Substitutions in an antibody Fv designed against Drosophila neural-cadherin

The target was a cadherin domain of Drosophila melanogaster neural-cadherin: HREKRRVTRAVRPTKRIEFTEADGDTEGKSVFQLEKETDKETFKIRDDNPWVTVETNGAVRVKKKWDYEELGPEKTIDFWVIITNMGHNAGIKYTDNQRVIILVKDVNDEPPYF

The starting Fv, numbered sequentially along each chain with heavy and light residues prefixed H: and L:, was: VH: EVQLVQSGAEVKKPGASVKVSCKASGYDFTKYAMHWVRQAPGQGLEWIGGIIPKSGRTIYRRKFQGRVTMTADTSTSTVYMELSSLRSEDTAVYYCARTKYRSLAYWGQGTLVTVSS VL: DVQVTQSPSSLSASVGDRVTITCRSSQSVDEDDGGNGLSWYLHKPGKAPQLLIYEISKRASGVPDRFSGSGSGTDFTLTISSLQPEDFATYYCMQTYESPVTFGQGTKVEIK

All structures were computer models, and the effects on binding were predicted from them rather than measured.

The first candidate changed H:Arg102 to His and L:Ser99 to Gln. The arginine had lain against target Gly87 and His88, hydrogen bonding to His88 and the Met86 backbone, while the serine grazed target Gly91. The calculation strongly disfavored the pair, leaving the starting design as the incumbent. No reliable pose emerged, so loss of the arginine's bonds was only a possible cause.

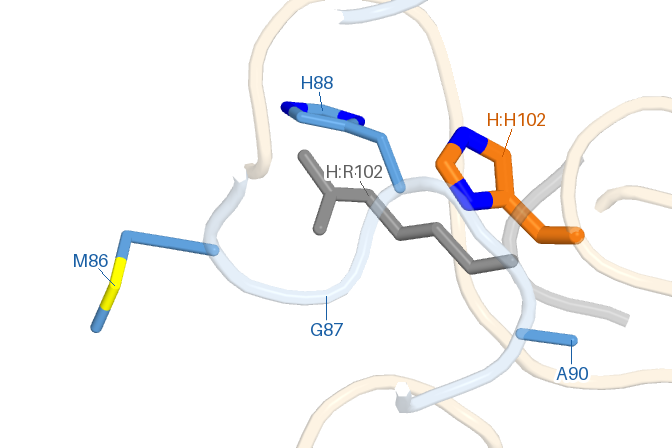
H:Arg102 to His beside target Met86, Gly87, His88 and Ala90, with the old side chain gray, the new one orange and target residues blue. Only one of the repeated predictions is pictured each time, with dashes for its possible hydrogen bonds; the text counts only contacts that most of the models share.

The second candidate changed H:Thr30, in marginal contact with target Glu37 and Thr38, to Ser. The calculation was essentially indifferent, and the incumbent stayed. Serine still brushed Glu37, suggesting that the threonine methyl group contributed little.

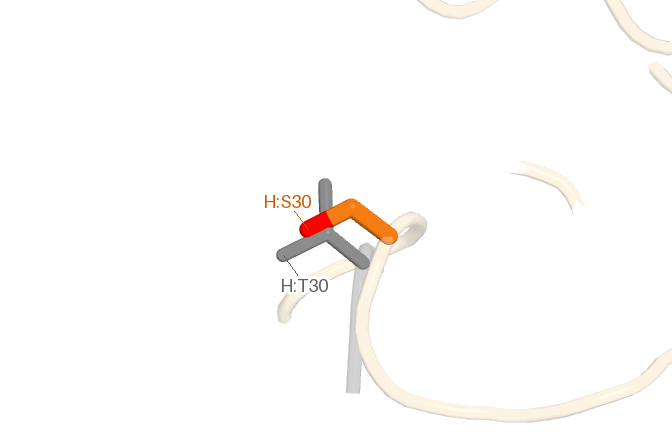
H:Thr30 to Ser, with no target residue near enough to draw.

Next, H:Gly50 to Val was combined with H:Leu104 to Asn, at positions lightly touching target Ile92 and Ala90, respectively. This candidate was disfavored. Valine packed against Ile92, but asparagine found no steady partner, and the pose shifted. Despite new hydrogen bonds elsewhere, H:His35 lost its hold on target Asn89 and Ile92. Either added bulk or added polarity may have unseated this target loop.

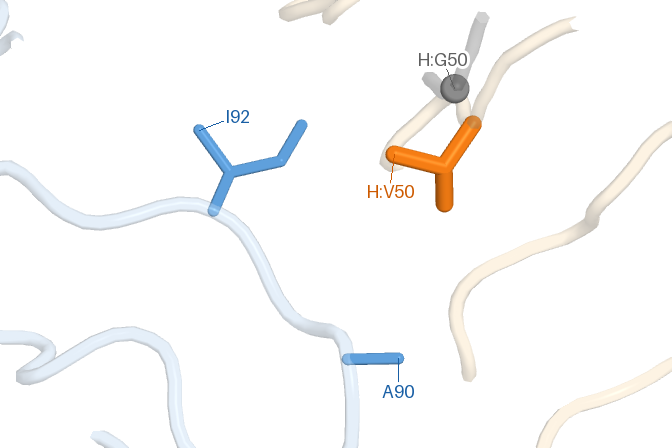
H:Gly50 to Val near target Ala90 and Ile92.

The fourth candidate carried H:His35 to Glu and L:Glu31 to Arg. The histidine had hydrogen bonded to the target Asn89 backbone and rested on Ala90 and Ile92, while L:Glu31 formed a salt bridge with target Lys93. The calculation favored the incumbent. H:Glu35 bonded to the Ala90 and Gly91 backbone instead, and L:Arg31 made no stable contact. Reversing the charge near Lys93 plausibly hurt, although its effect could not be separated from that of losing the histidine.

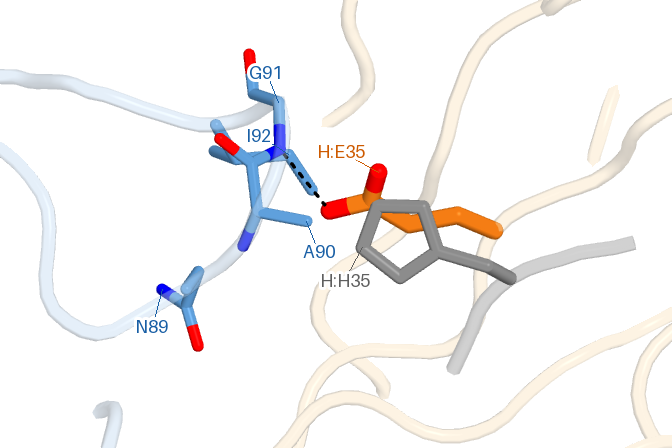
H:His35 to Glu beside target Asn89, Ala90, Gly91 and Ile92.

The fifth candidate changed H:Thr99, which packed against target Asn89 and Ala90, to Gln. The substitution was disfavored. The complex could not be modelled with confidence, but the longer side chain may have lacked room beside the loop.

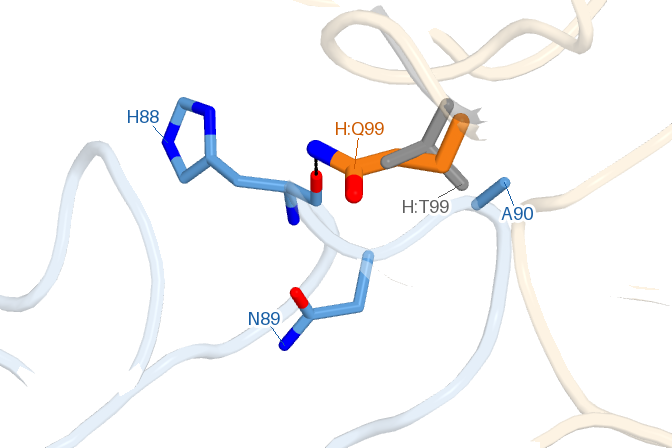
H:Thr99 to Gln near target His88, Asn89 and Ala90.

L:Val101 to Ala shortened a CDR-L3 residue that only skimmed target Ala90 and Gly91. The calculation disfavored it by a wide margin and yielded no dependable pose. Such slight contacts did not explain the result; the valine may have supported the neighboring binder loops.

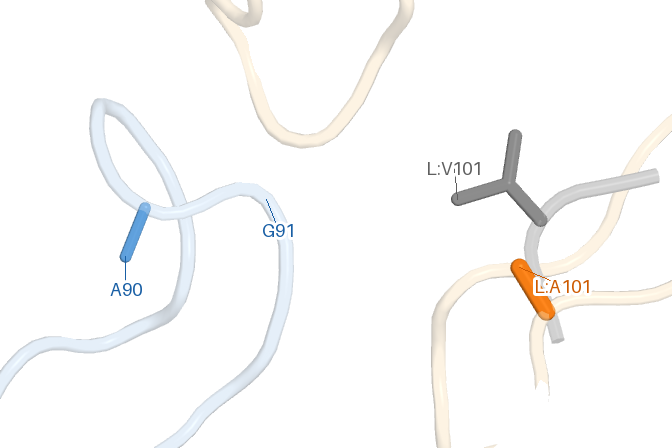
L:Val101 to Ala near target Ala90 and Gly91.

The seventh candidate changed H:Thr99, still resting against target Asn89 and Ala90, to Asp. It was favored by the calculation and became the incumbent. Aspartate kept the packing against Asn89 and added a hydrogen bond to it. Given the glutamine result, a short hydrogen-bond acceptor appeared to suit the space beside this target amide.

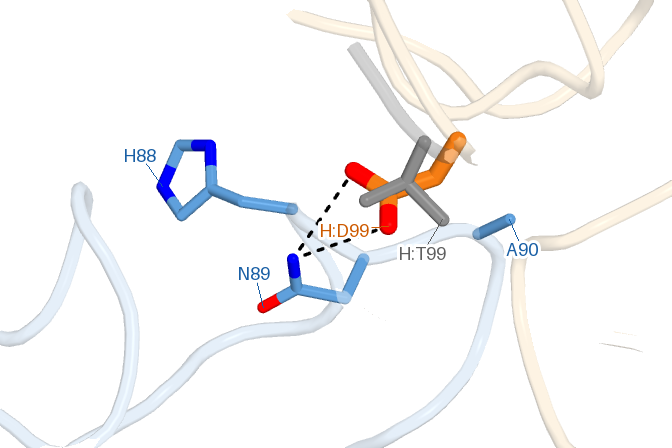
H:Thr99 to Asp near target His88, Asn89 and Ala90.

H:Ser103 to Gly altered a residue in faint contact with target Ala90. The calculation disfavored this candidate. The faint contact persisted, but neighboring H:Arg102 lost its bond to the target Met86 backbone and its packing against Gly87. Glycine's flexibility may have loosened CDR-H3.

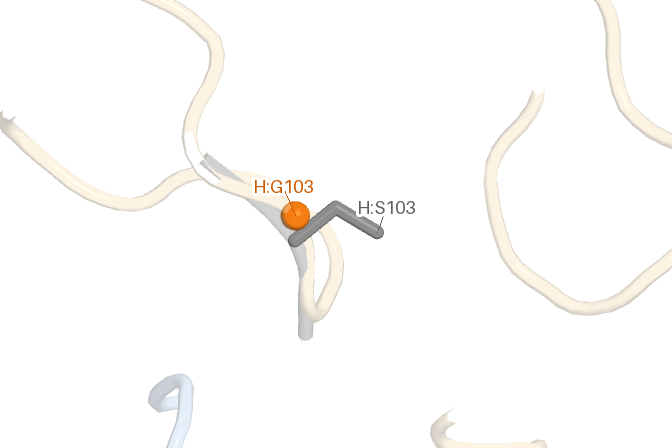
H:Ser103 to Gly, with no target residue within drawing range.

The ninth candidate combined H:Lys31 to Leu with H:Tyr32 to His. The lysine had shared a backbone hydrogen bond with target Asp39, and the tyrosine by then only grazed Asp39 and Asn89. The pair was favored and carried forward. Leucine retained the backbone bond and packed against target Lys36 and Asp39, while histidine also settled against Asp39. This closer fit apparently outweighed contacts lost elsewhere and the approach of H:Asp99 to the like-charged Asp39, though neither substitution could be credited alone.

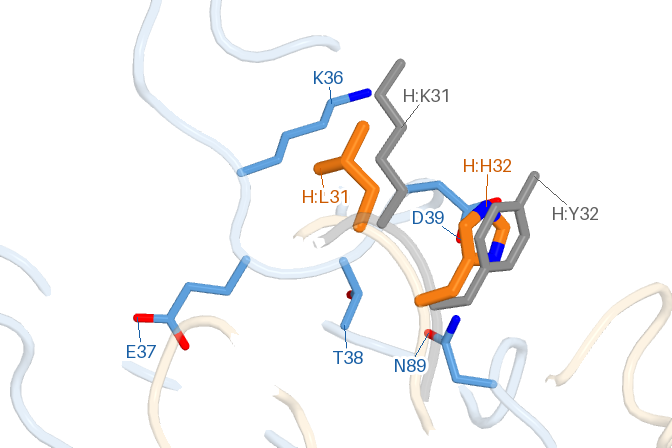
H:Lys31 to Leu and H:Tyr32 to His beside target Lys36, Glu37, Thr38, Asp39 and Asn89.

H:Ile59 to Tyr was then paired with L:Ser99 to Leu. The isoleucine had packed against target Ile92, and the serine now hydrogen bonded to the target Gly91 backbone. The calculation favored this candidate, which replaced the incumbent. Tyrosine kept the Ile92 contact and reached target Thr8 with both packing and a hydrogen bond, while leucine covered Gly91 and Ile92. Together they probably buried the hydrophobic Ile92 more fully, offsetting the loss of the serine's bond and of that between L:Asp33 and target His88.

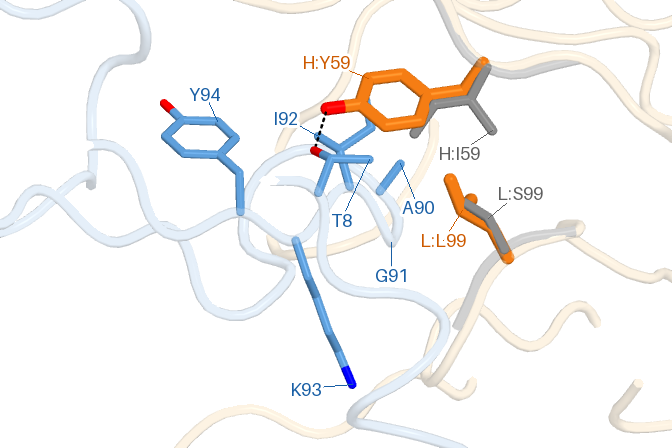
L:Ser99 to Leu and H:Ile59 to Tyr with target Thr8 and Ala90 through Tyr94.

The eleventh candidate changed H:Arg102 to Ser and H:Leu104 to Asn. The arginine had spanned target Met86 to His88, and the leucine now packed against target Ala90. The combination was heavily disfavored. No trustworthy pose was obtained, but serine presumably lacked the arginine's reach, and a polar amide may have been a poor partner for the alanine methyl group.

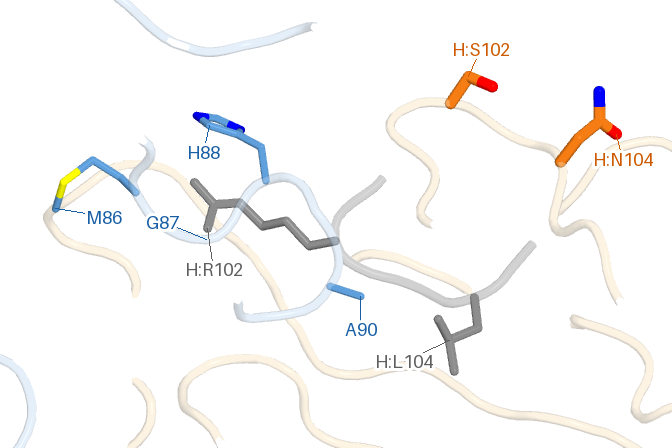
H:Arg102 to Ser and H:Leu104 to Asn, laid onto the earlier design's pose, with target Met86, Gly87, His88 and Ala90.

The twelfth candidate carried H:His35 to Val and L:Gln27 to Asp. The histidine had engaged target Asn89, Ala90 and Ile92, and the glutamine hydrogen bonded to target Arg2. The incumbent was favored over this pair. Aspartate formed a salt bridge with Arg2, but valine scarcely reached Ala90, and H:Leu104 lost its packing there. The new bridge seemingly could not make up for the loss of the histidine's contacts.

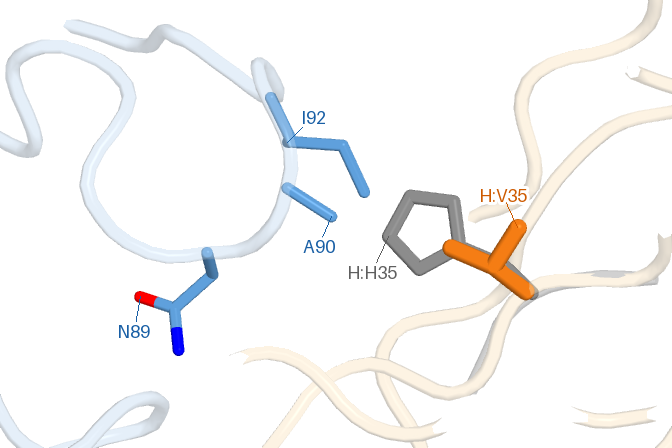
H:His35 to Val beside target Asn89, Ala90 and Ile92.

The reversion H:His32 to Tyr was next tested with H:Arg102 to Tyr. The histidine had rested on target Asp39, and the arginine on target Gly87 and His88 while bonding to the Met86 backbone. The calculation disfavored the candidate. H:Tyr32 gained a hydrogen bond to Asp39, whereas H:Tyr102 preserved the packing but not the Met86 bond. That missing bond was a likely, though not isolated, cause.

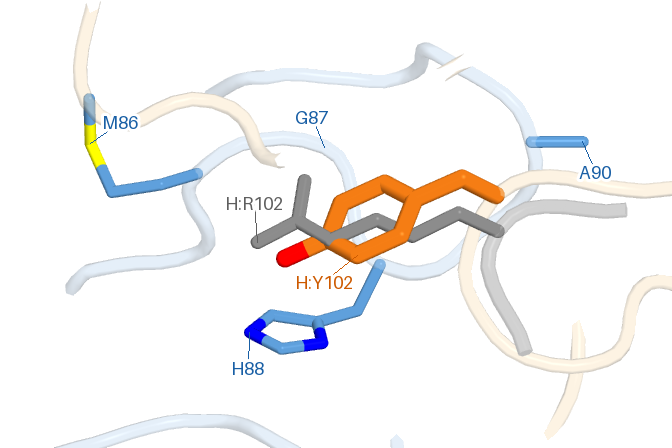
H:Arg102 to Tyr beside target Met86, Gly87, His88 and Ala90.

The fourteenth candidate changed H:Ser55, which brushed target Glu37, to Pro, and H:Leu104, which lay against target Ala90, to Asp. It was strongly disfavored, and its pose remained uncertain. Proline may have distorted CDR-H2, or aspartate may have placed a charge in a nonpolar contact.

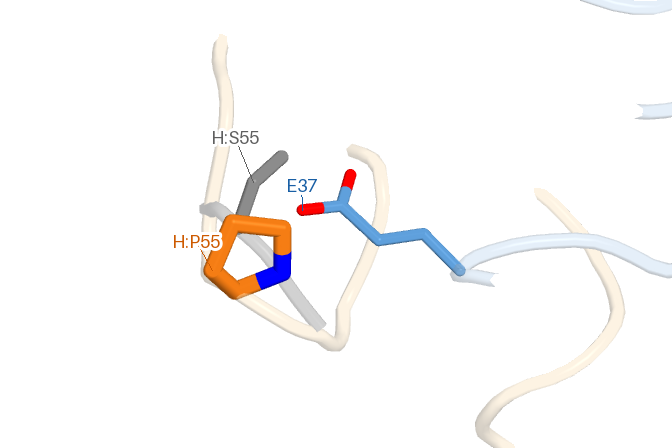
H:Ser55 to Pro near target Glu37.

The best design was therefore the tenth candidate, carrying H:Leu31, H:His32, H:Tyr59, H:Asp99 and L:Leu99. The calculation strongly favored it over the start, and its interface was predicted with confidence.

Its sequence was: VH: EVQLVQSGAEVKKPGASVKVSCKASGYDFTLHAMHWVRQAPGQGLEWIGGIIPKSGRTYYRRKFQGRVTMTADTSTSTVYMELSSLRSEDTAVYYCARDKYRSLAYWGQGTLVTVSS VL: DVQVTQSPSSLSASVGDRVTITCRSSQSVDEDDGGNGLSWYLHKPGKAPQLLIYEISKRASGVPDRFSGSGSGTDFTLTISSLQPEDFATYYCMQTYELPVTFGQGTKVEIK

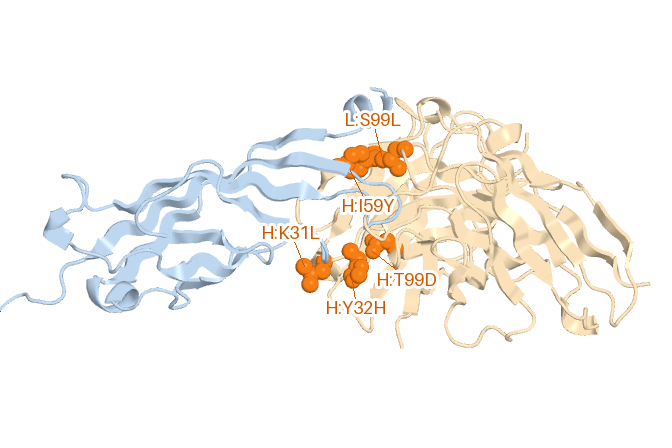
The final complex, with the target pale blue, the binder pale orange and side chains differing from the start as orange spheres.

Overall, the predictions favored a binder that enclosed the target loop from Met86 to Ile92. The preferred arrangement used H:His35 and H:Arg102 to hydrogen bond to the loop's backbone, the short acceptor H:Asp99 at Asn89, and nonpolar surfaces from H:Leu104 at Ala90 and from H:Tyr59 and L:Leu99 at Ile92. Alongside it, H:Leu31 and H:His32 packed around target Asp39. The untested H:Ile52 lay against target Ile92 and Tyr94, and the likewise untested H:Lys54 and H:Arg57 formed salt bridges with target Glu35 and Asp96, respectively.

The calculation disfavored glutamine in place of H:Thr99 and the trimming of L:Val101 or H:Ser103, although the latter residues hardly met the target. It also disfavored every candidate that replaced H:His35 or H:Arg102 or made H:Leu104 polar, but that evidence came only from paired substitutions.